Designing a minibinder against a Methanocella uracil-DNA glycosylase

A methionine on the first helix of the target lay at the heart of this site, with binder side chains gathered around it. The target was the type-4 uracil-DNA glycosylase of Methanocella, and the binder was an 85-residue miniprotein. Nothing here was measured: every structure and every effect on binding was predicted.

Target sequence: MDPDLERMVELLNEIDDILCCPRCDLALSRTKVVVGSGPLDARIVLIGEAPGRNEDEKGEPFVGAAGRNLDALLEKSGIQRRDVYITNVVKCRPPGNRPPRACEIEACHPYLQRQLEAISPKIIVLMGRTAAEAMLERKVNLGKEHGTVIEKGGIKYMITYHPAAMIYNQWLGDTIAGDFKKVSALLLEG

Starting binder sequence: DVDVDREMRRYRAMTDKEVLFAGFRVHQAILPAGNRVKAGSDKRRAEELRHRMKRAIVANSRAAILRVMDEFLVFMRDYQRRQRQ

Co-folded model of the target and the binder:
Amino acid sequence: MDPDLERMVELLNEIDDILCCPRCDLALSRTKVVVGSGPLDARIVLIGEAPGRNEDEKGEPFVGAAGRNLDALLEKSGIQRRDVYITNVVKCRPPGNRPPRACEIEACHPYLQRQLEAISPKIIVLMGRTAAEAMLERKVNLGKEHGTVIEKGGIKYMITYHPAAMIYNQWLGDTIAGDFKKVSALLLEG
Amino acid sequence: DVDVDREMRRYRAMTDKEVLFAGFRVHQAILPAGNRVKAGSDKRRAEELRHRMKRAIVANSRAAILRVMDEFLVFMRDYQRRQRQ
């Protein structure tokens, strides 16, 4: 089978599996599953924490206030949103927008892993502590570690704040924008 | 308004590989379009198109992919026209 066709079929099957997923209690409270969005050949994948209220209602990632902040950050960095793949550590909204629990992250993780394998990006941007800790499998101090690049298995991981942090702390805007400019620079290196 | 004829001319001019990748991008677009429509019949039609696009890609069928692209563009055009009324 053509390798590109194989990758497409794998991701298409994952999308269907995720849309009907009953693996954790978030299935009982969600309105819609939020699989992710973007092209199969995306060079950059952005990983957030979890769907919020707007994402849950629309079934799309980053379409509320945090999504508008993300759009501004991408624009300032010269990154087209349509060229990146965007997803979350968990695909279903936690009740009341609470952080997802470790067992929920663990149950959902195989989907994220298979999405990343199918896309095979050059750069993964970990937006927020939950995403960073889930992917790096260790504690992360965002104040100390934002903007750092970790190379693992031929992929560059960039740690930054979640765009939702700008809603409460507008001064973080320049900090996060700087991190996204670094993502652009890494993309140019190859 | 969606210009179905112009978009389909563009897709038909693509190579088989380009059509396959465009089909995948269209598959990704059908889900949010279906989430935005209000009527149950429109939702069912969007879900039907999404499943048909998956089957077309899995079969690696250029003709089937192009058929679903055409039907999706018609669906979007017809939906947009109803919203203006």

That methionine, Met8, formed a hydrophobic patch with the target's Leu5, Leu11, Leu12 and Leu40. The binder covered it with Leu20, Phe21, Phe24 and His27 from helix 2 and Ile57 from helix 3. Around the edge, its lysines and arginines paired with the target's Asp2, Asp4, Asp16, Asp41 and Glu60. Each variant was made from, and compared with, the best design so far, which I'll call the baseline.

With Arg25→Lys and Asn35→Gly, both in helix 2, predicted affinity fell sharply. Arg25 had rested on the target's Pro39 and paired with Asp41, while Asn35 had touched the target's Lys32 and Lys58 and hydrogen-bonded to the Lys58 backbone. The variant could not be placed reliably on the target. Glycine removed the amide and may have loosened the helix, but the effects of the two changes could not be separated.

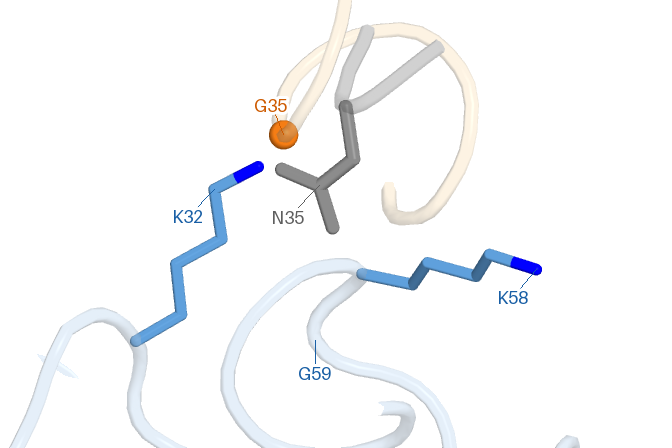
Asn35→Gly overlaid on the baseline pose, with the old side chain in gray, the new residue in orange and the target's Lys32, Lys58 and Gly59 in blue. Here and below, any dashes link polar atoms that lie close in one sampled model; the discussion ignores those that don't recur across predictions.

The Arg25→Tyr variant was predicted to bind less tightly than the baseline. Tyrosine still lay against the target's Pro39, but the salt bridge to Asp41 disappeared, as did the one between the binder's Lys17 and the target's Asp2. A broad, rigid ring may have been an awkward fit beside this target loop.

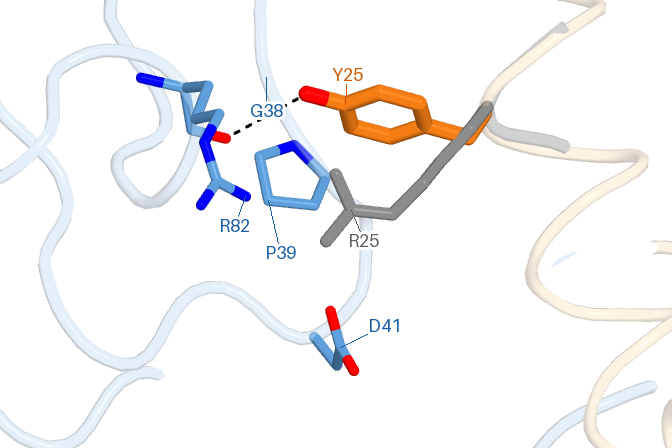
Arg25→Tyr beside the target's Gly38, Pro39, Asp41 and Arg82.

In the variant with Glu18→Gln in helix 2 and Lys43→Val in helix 3, the modelled interaction was strengthened. Lys43 had sat close to the target's Lys32, so removing its charge plausibly relieved a repulsion. Neither new residue made steady contact with the target, although the binder's Arg25 gained a hydrogen bond to the backbone of the target's Arg82. Neither change was tested alone, and both entered the baseline.

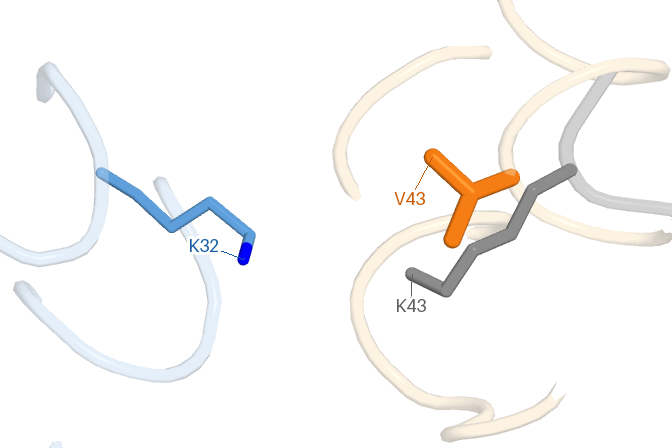
Lys43→Val near the target's Lys32.

After Arg25→Met, computed affinity increased. In this baseline, the arginine had touched the target's Pro39 and bonded to the Arg82 backbone, no longer pairing with Asp41. Methionine gave up that hydrogen bond and lay along both Gly38 and Pro39. This suggested that the loop needed no positive partner here and suited a slender, flexible, nonpolar chain. Met25 was kept.

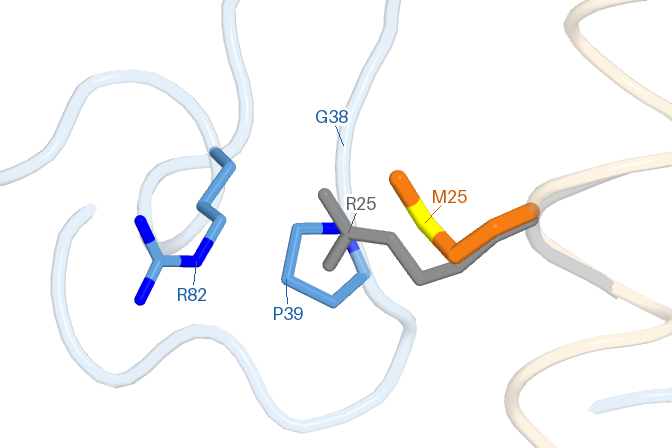
Arg25→Met with the target's Gly38, Pro39 and Arg82.

With Phe24→Tyr and Leu31→Met in helix 2, the complex was predicted to be much less tightly bound. Tyr24 retained the phenylalanine's contacts with the target's Met8, Leu11, Leu12 and Leu40 and added Pro39, while Met31 kept the target's Leu19 and added Ile15. The contacts therefore did not explain the loss. Burying a hydroxyl among hydrophobic residues may have been costly, though the methionine could also have contributed.

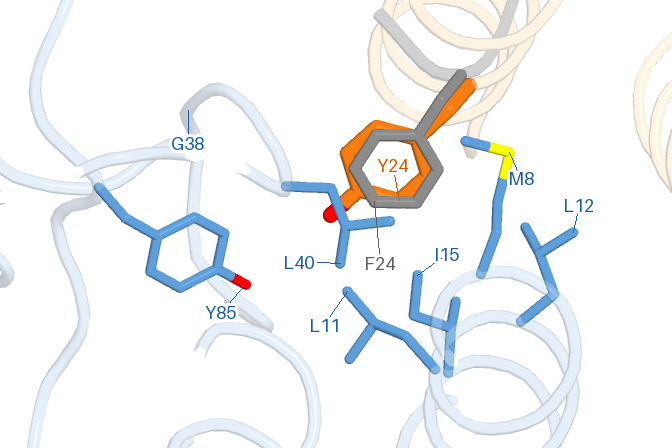
Phe24→Tyr among the target's Met8, Leu11, Leu12, Ile15, Leu40 and Tyr85.

In the Phe21→Met variant, the predicted interaction was greatly weakened. The ring had lain against the target's Asp4, Met8, Leu40 and Asp41. Methionine exchanged Asp4 for Pro39, and farther along helix 2, Asn35 lost its hydrogen bond to the target's Lys58. Hydrophobic character alone was apparently not enough at a spot that seemed to suit a flat aromatic face.

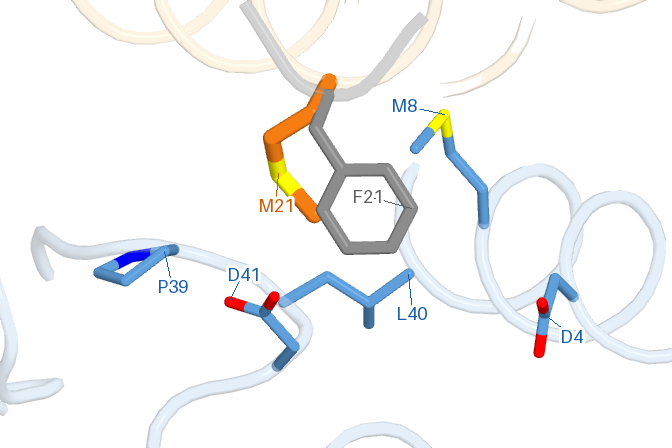
Phe21→Met with the target's Asp4, Met8, Pro39, Leu40 and Asp41.

Following Phe21→Gln and Asn35→Leu, expected affinity dropped steeply, and no dependable bound arrangement emerged. Glutamine put a polar amide where the ring had covered the target's Met8 and Leu40, and leucine's side chain could not replace the hydrogen bond to the target's Lys58 backbone. Either change, or both, could have been responsible.

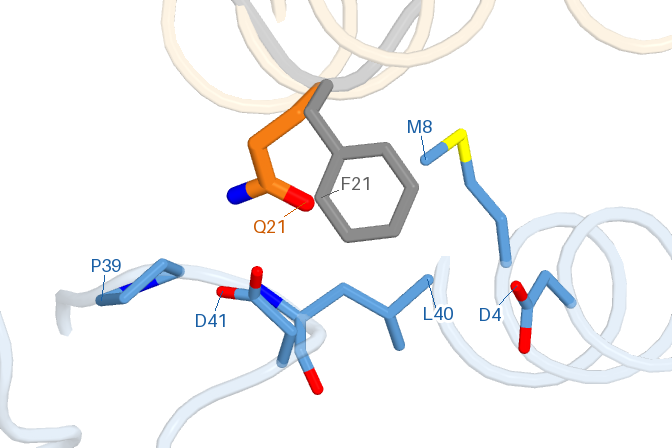
Phe21→Gln with the target's Asp4, Met8, Pro39, Leu40 and Asp41.

The variant carrying Pro32→Leu in helix 2 and Asp70→Asn in helix 4 was modelled as binding more tightly than the baseline. Leucine touched the target's Glu60 just as proline had, and position 70 had no steady target contact before or after, so the contacts offered no explanation. Replacing a proline may have steadied helix 2 by restoring a backbone hydrogen bond, but that change was not isolated. Both were carried forward.

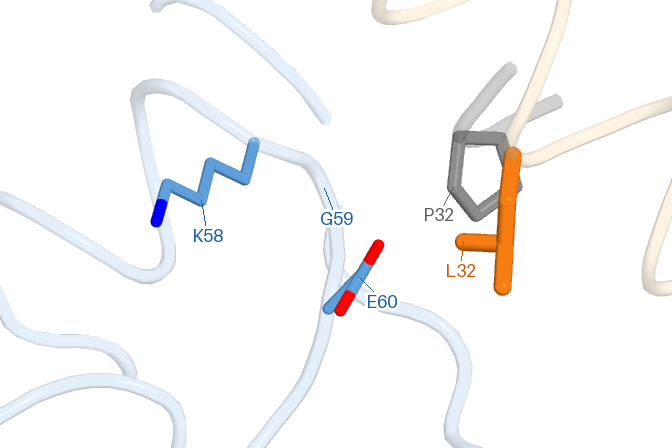
Pro32→Leu beside the target's Lys58, Gly59 and Glu60.

In the Lys54→Glu variant, the computed interaction was severely weakened. From helix 3, the lysine had leaned on the target's Leu12 and Asn13, hydrogen-bonded to Asn13 and formed a salt bridge with Asp16. With glutamate, the binder's position became uncertain. Reversing the charge presumably turned an attraction to Asp16 into a repulsion.

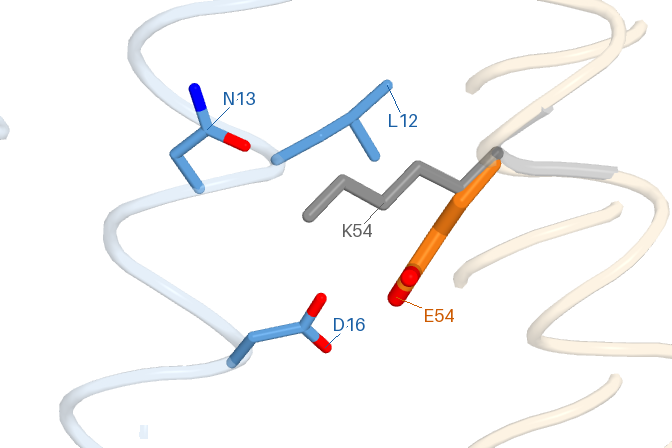
Lys54→Glu overlaid on the baseline pose, with the target's Leu12, Asn13 and Asp16.

With His27→Tyr in helix 2, predicted affinity rose. Histidine had touched only the target's Leu12. Tyrosine kept that contact, extended to Ile15 and hydrogen-bonded to Asp16. It seemed well matched to the border of the patch, offering a ring to the hydrophobic residues and a hydroxyl to the acid beside them. Tyr27 joined the baseline.

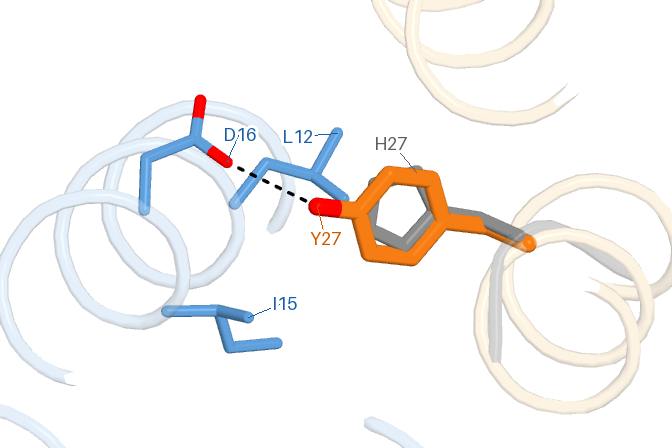
His27→Tyr with the target's Leu12, Ile15 and Asp16.

The variant combining Lys17→Tyr in helix 2 with Ile57→Met in helix 3 was expected to bind far less tightly. Lys17's salt bridges to the target's Asp2 and Asp4 gave way to a hydrogen bond and packing with Asp4 alone. Met57 touched the target's Met8 and Leu12 as isoleucine had, but the binder's Phe21 lost contact with Met8. Lost charge pairing and disturbed central packing were both plausible causes.

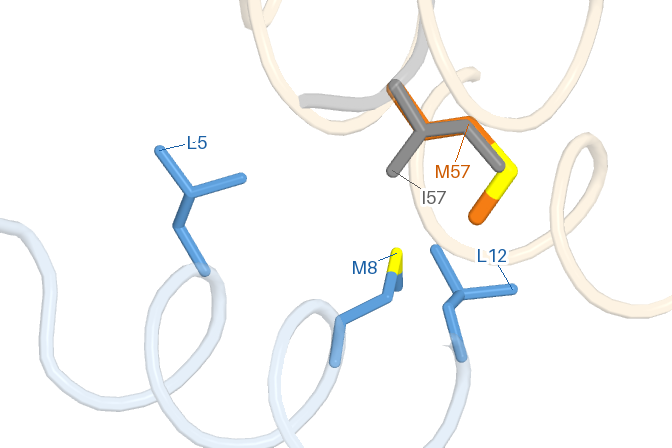
Ile57→Met with the target's Leu5, Met8 and Leu12.

In the variant with Tyr27→His and Asn35→Ile, the modelled interaction was weakened. Returning to histidine gave up the target's Ile15 and the hydrogen bond to Asp16. Isoleucine lay against the target's Lys32 and Lys58 but lacked asparagine's bond to the Lys58 backbone. Given the earlier result at position 27, the reversal alone might have accounted for the decline, leaving isoleucine's effect unclear.

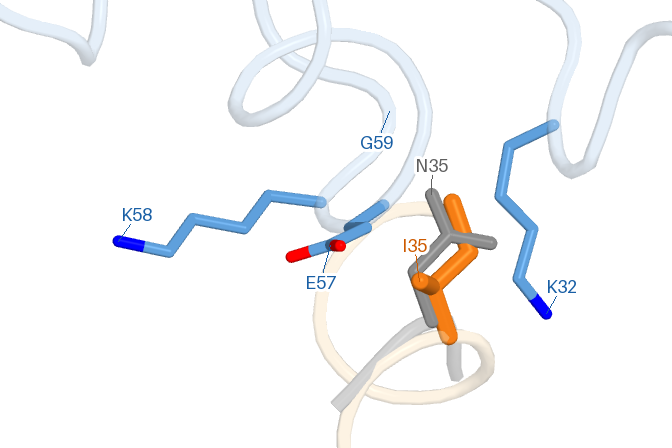
Asn35→Ile near the target's Lys32, Glu57, Lys58 and Gly59.

After Leu20→Glu in helix 2, computed affinity decreased greatly. Leucine had nestled against the target's Leu5 and Met8, and the variant found no convincing way to sit on the target. A carboxylate would probably have been costly to bury there, particularly with the target's acidic Asp4 nearby.

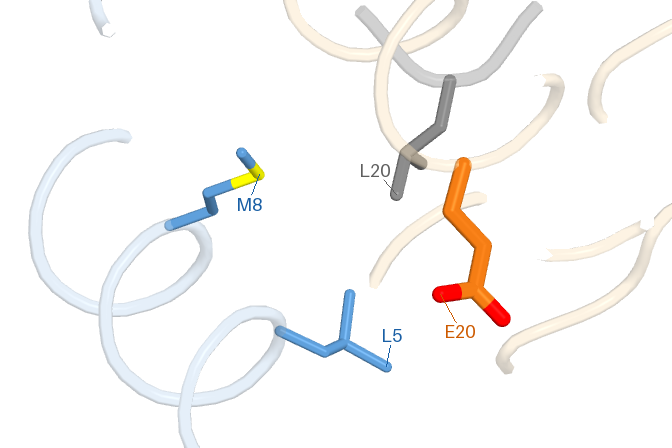
Leu20→Glu with the target's Leu5 and Met8.

The Leu32→Phe variant was predicted to bind about as tightly as the baseline. Where leucine had touched only the target's Glu60, the ring also reached Ser37 and Gly59, and the binder's Arg36 came to rest on the target's Lys58. The extra contact with these loops brought no evident benefit, so leucine stayed.

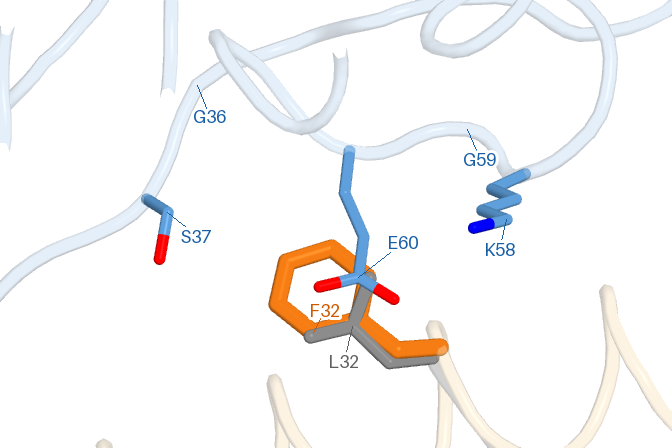
Leu32→Phe among the target's Gly36, Ser37, Lys58, Gly59 and Glu60.

In the Leu32→Tyr variant, the predicted interaction was essentially preserved. Tyrosine kept the contact with the target's Glu60, lay against Ser37, and hydrogen-bonded to both Ser37 and the Gly36 backbone. On this polar surface, the new bonds may only have replaced bonds to water. The baseline again kept leucine.

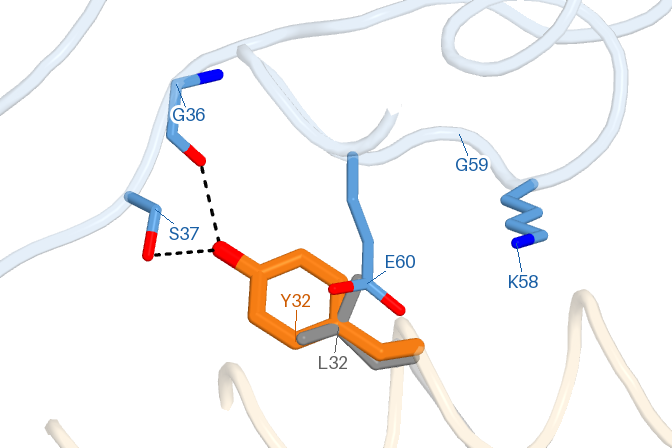
Leu32→Tyr among the target's Gly36, Ser37, Lys58, Gly59 and Glu60.

With Phe21→Arg and Gln28→His in helix 2, expected affinity fell a long way. Arginine formed a salt bridge with the target's Asp41 but abandoned Asp4, Met8 and Leu40. Histidine traded glutamine's hydrogen bond to the target's Gly38 backbone for one to Gly36, and touched Ser37. Elsewhere, the binder's Asn35 gained a backbone hydrogen bond with the target's Lys32, while Lys17 lost the target's Asp2. The new polar contacts probably could not repay the lost ring packing, although histidine's share was unknown.

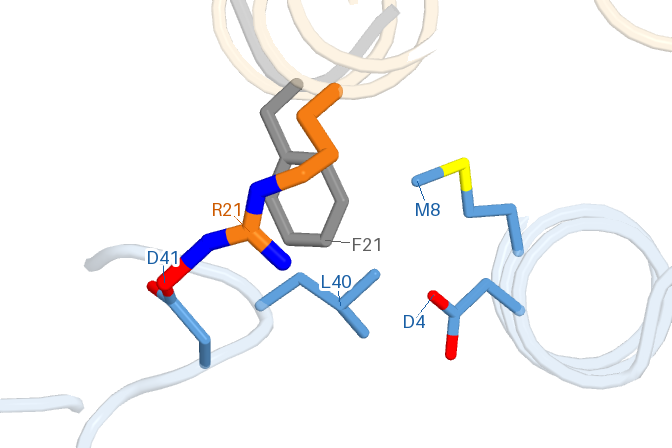
Phe21→Arg with the target's Asp4, Met8, Leu40 and Asp41.

The variant with Leu32→Met and Lys54→Leu was modelled as binding much less tightly, with no trustworthy placement on the target. Leu32 had touched the target's Glu60, while Lys54 had rested on its Leu12, hydrogen-bonded to Asn13 and paired with Asp16. Because position 32 had tolerated other side chains, losing the lysine's charged tip was the likelier cause, though this pair could not prove it.

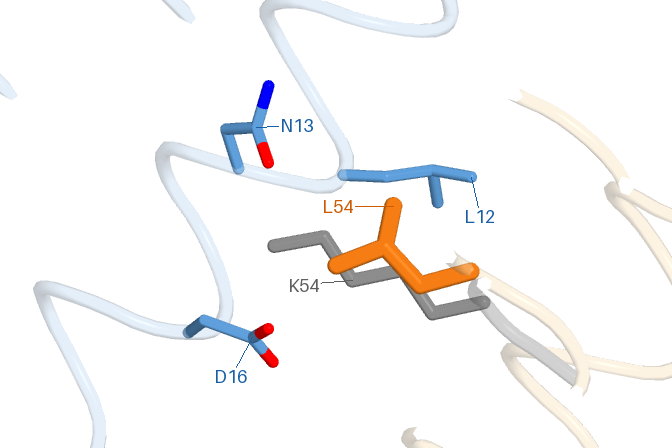
Lys54→Leu with the target's Leu12, Asn13 and Asp16.

The best design overall was the baseline reached with His27→Tyr, which also carried Glu18→Gln, Arg25→Met, Pro32→Leu, Lys43→Val and Asp70→Asn. It was predicted to bind far better than the starting design, and its interface was modelled with confidence.

Final binder sequence: DVDVDREMRRYRAMTDKQVLFAGFMVYQAILLAGNRVKAGSDVRRAEELRHRMKRAIVANSRAAILRVMNEFLVFMRDYQRRQRQ

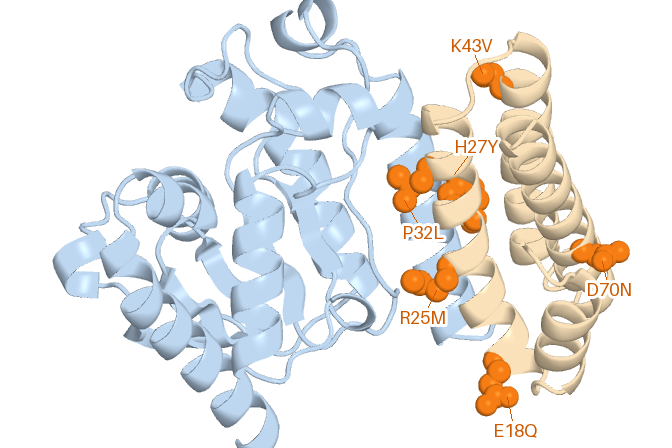
The whole final complex, with the target in pale blue, the binder in pale orange and the side chains that differ from the start as orange spheres.

So what did this target want from a binder? The predictions favored a hydrophobic center over its Met8 and Leu12, supplied by the binder's Leu20, Phe21, Phe24 and Ile57, with an aromatic ring preferred to methionine at position 21. Beside that center, they favored a flexible nonpolar chain at position 25 against the target's Gly38 and Pro39, and a tyrosine at position 27 reaching its Ile15 and Asp16. At the rim, the best design kept Lys54 facing the target's Asn13 and Asp16, Lys17 facing its Asp2 and Asp4, and Asn35 bonded to its Lys58 backbone. Binder position 32 accepted leucine, phenylalanine and tyrosine about equally.

The predictions argued most directly against acids at binder positions 20 and 54, and against tyrosine at 25. More tentatively, since the evidence came from paired changes, they disfavored polar groups at 21 and 24, uncharged residues at 17 and 54, proline at 32, glycine at 35, and a positive charge at 43 near the target's Lys32. Extra contacts alone did not reliably raise predicted affinity, and the chemical match between each side chain and its patch of target seemed to matter more.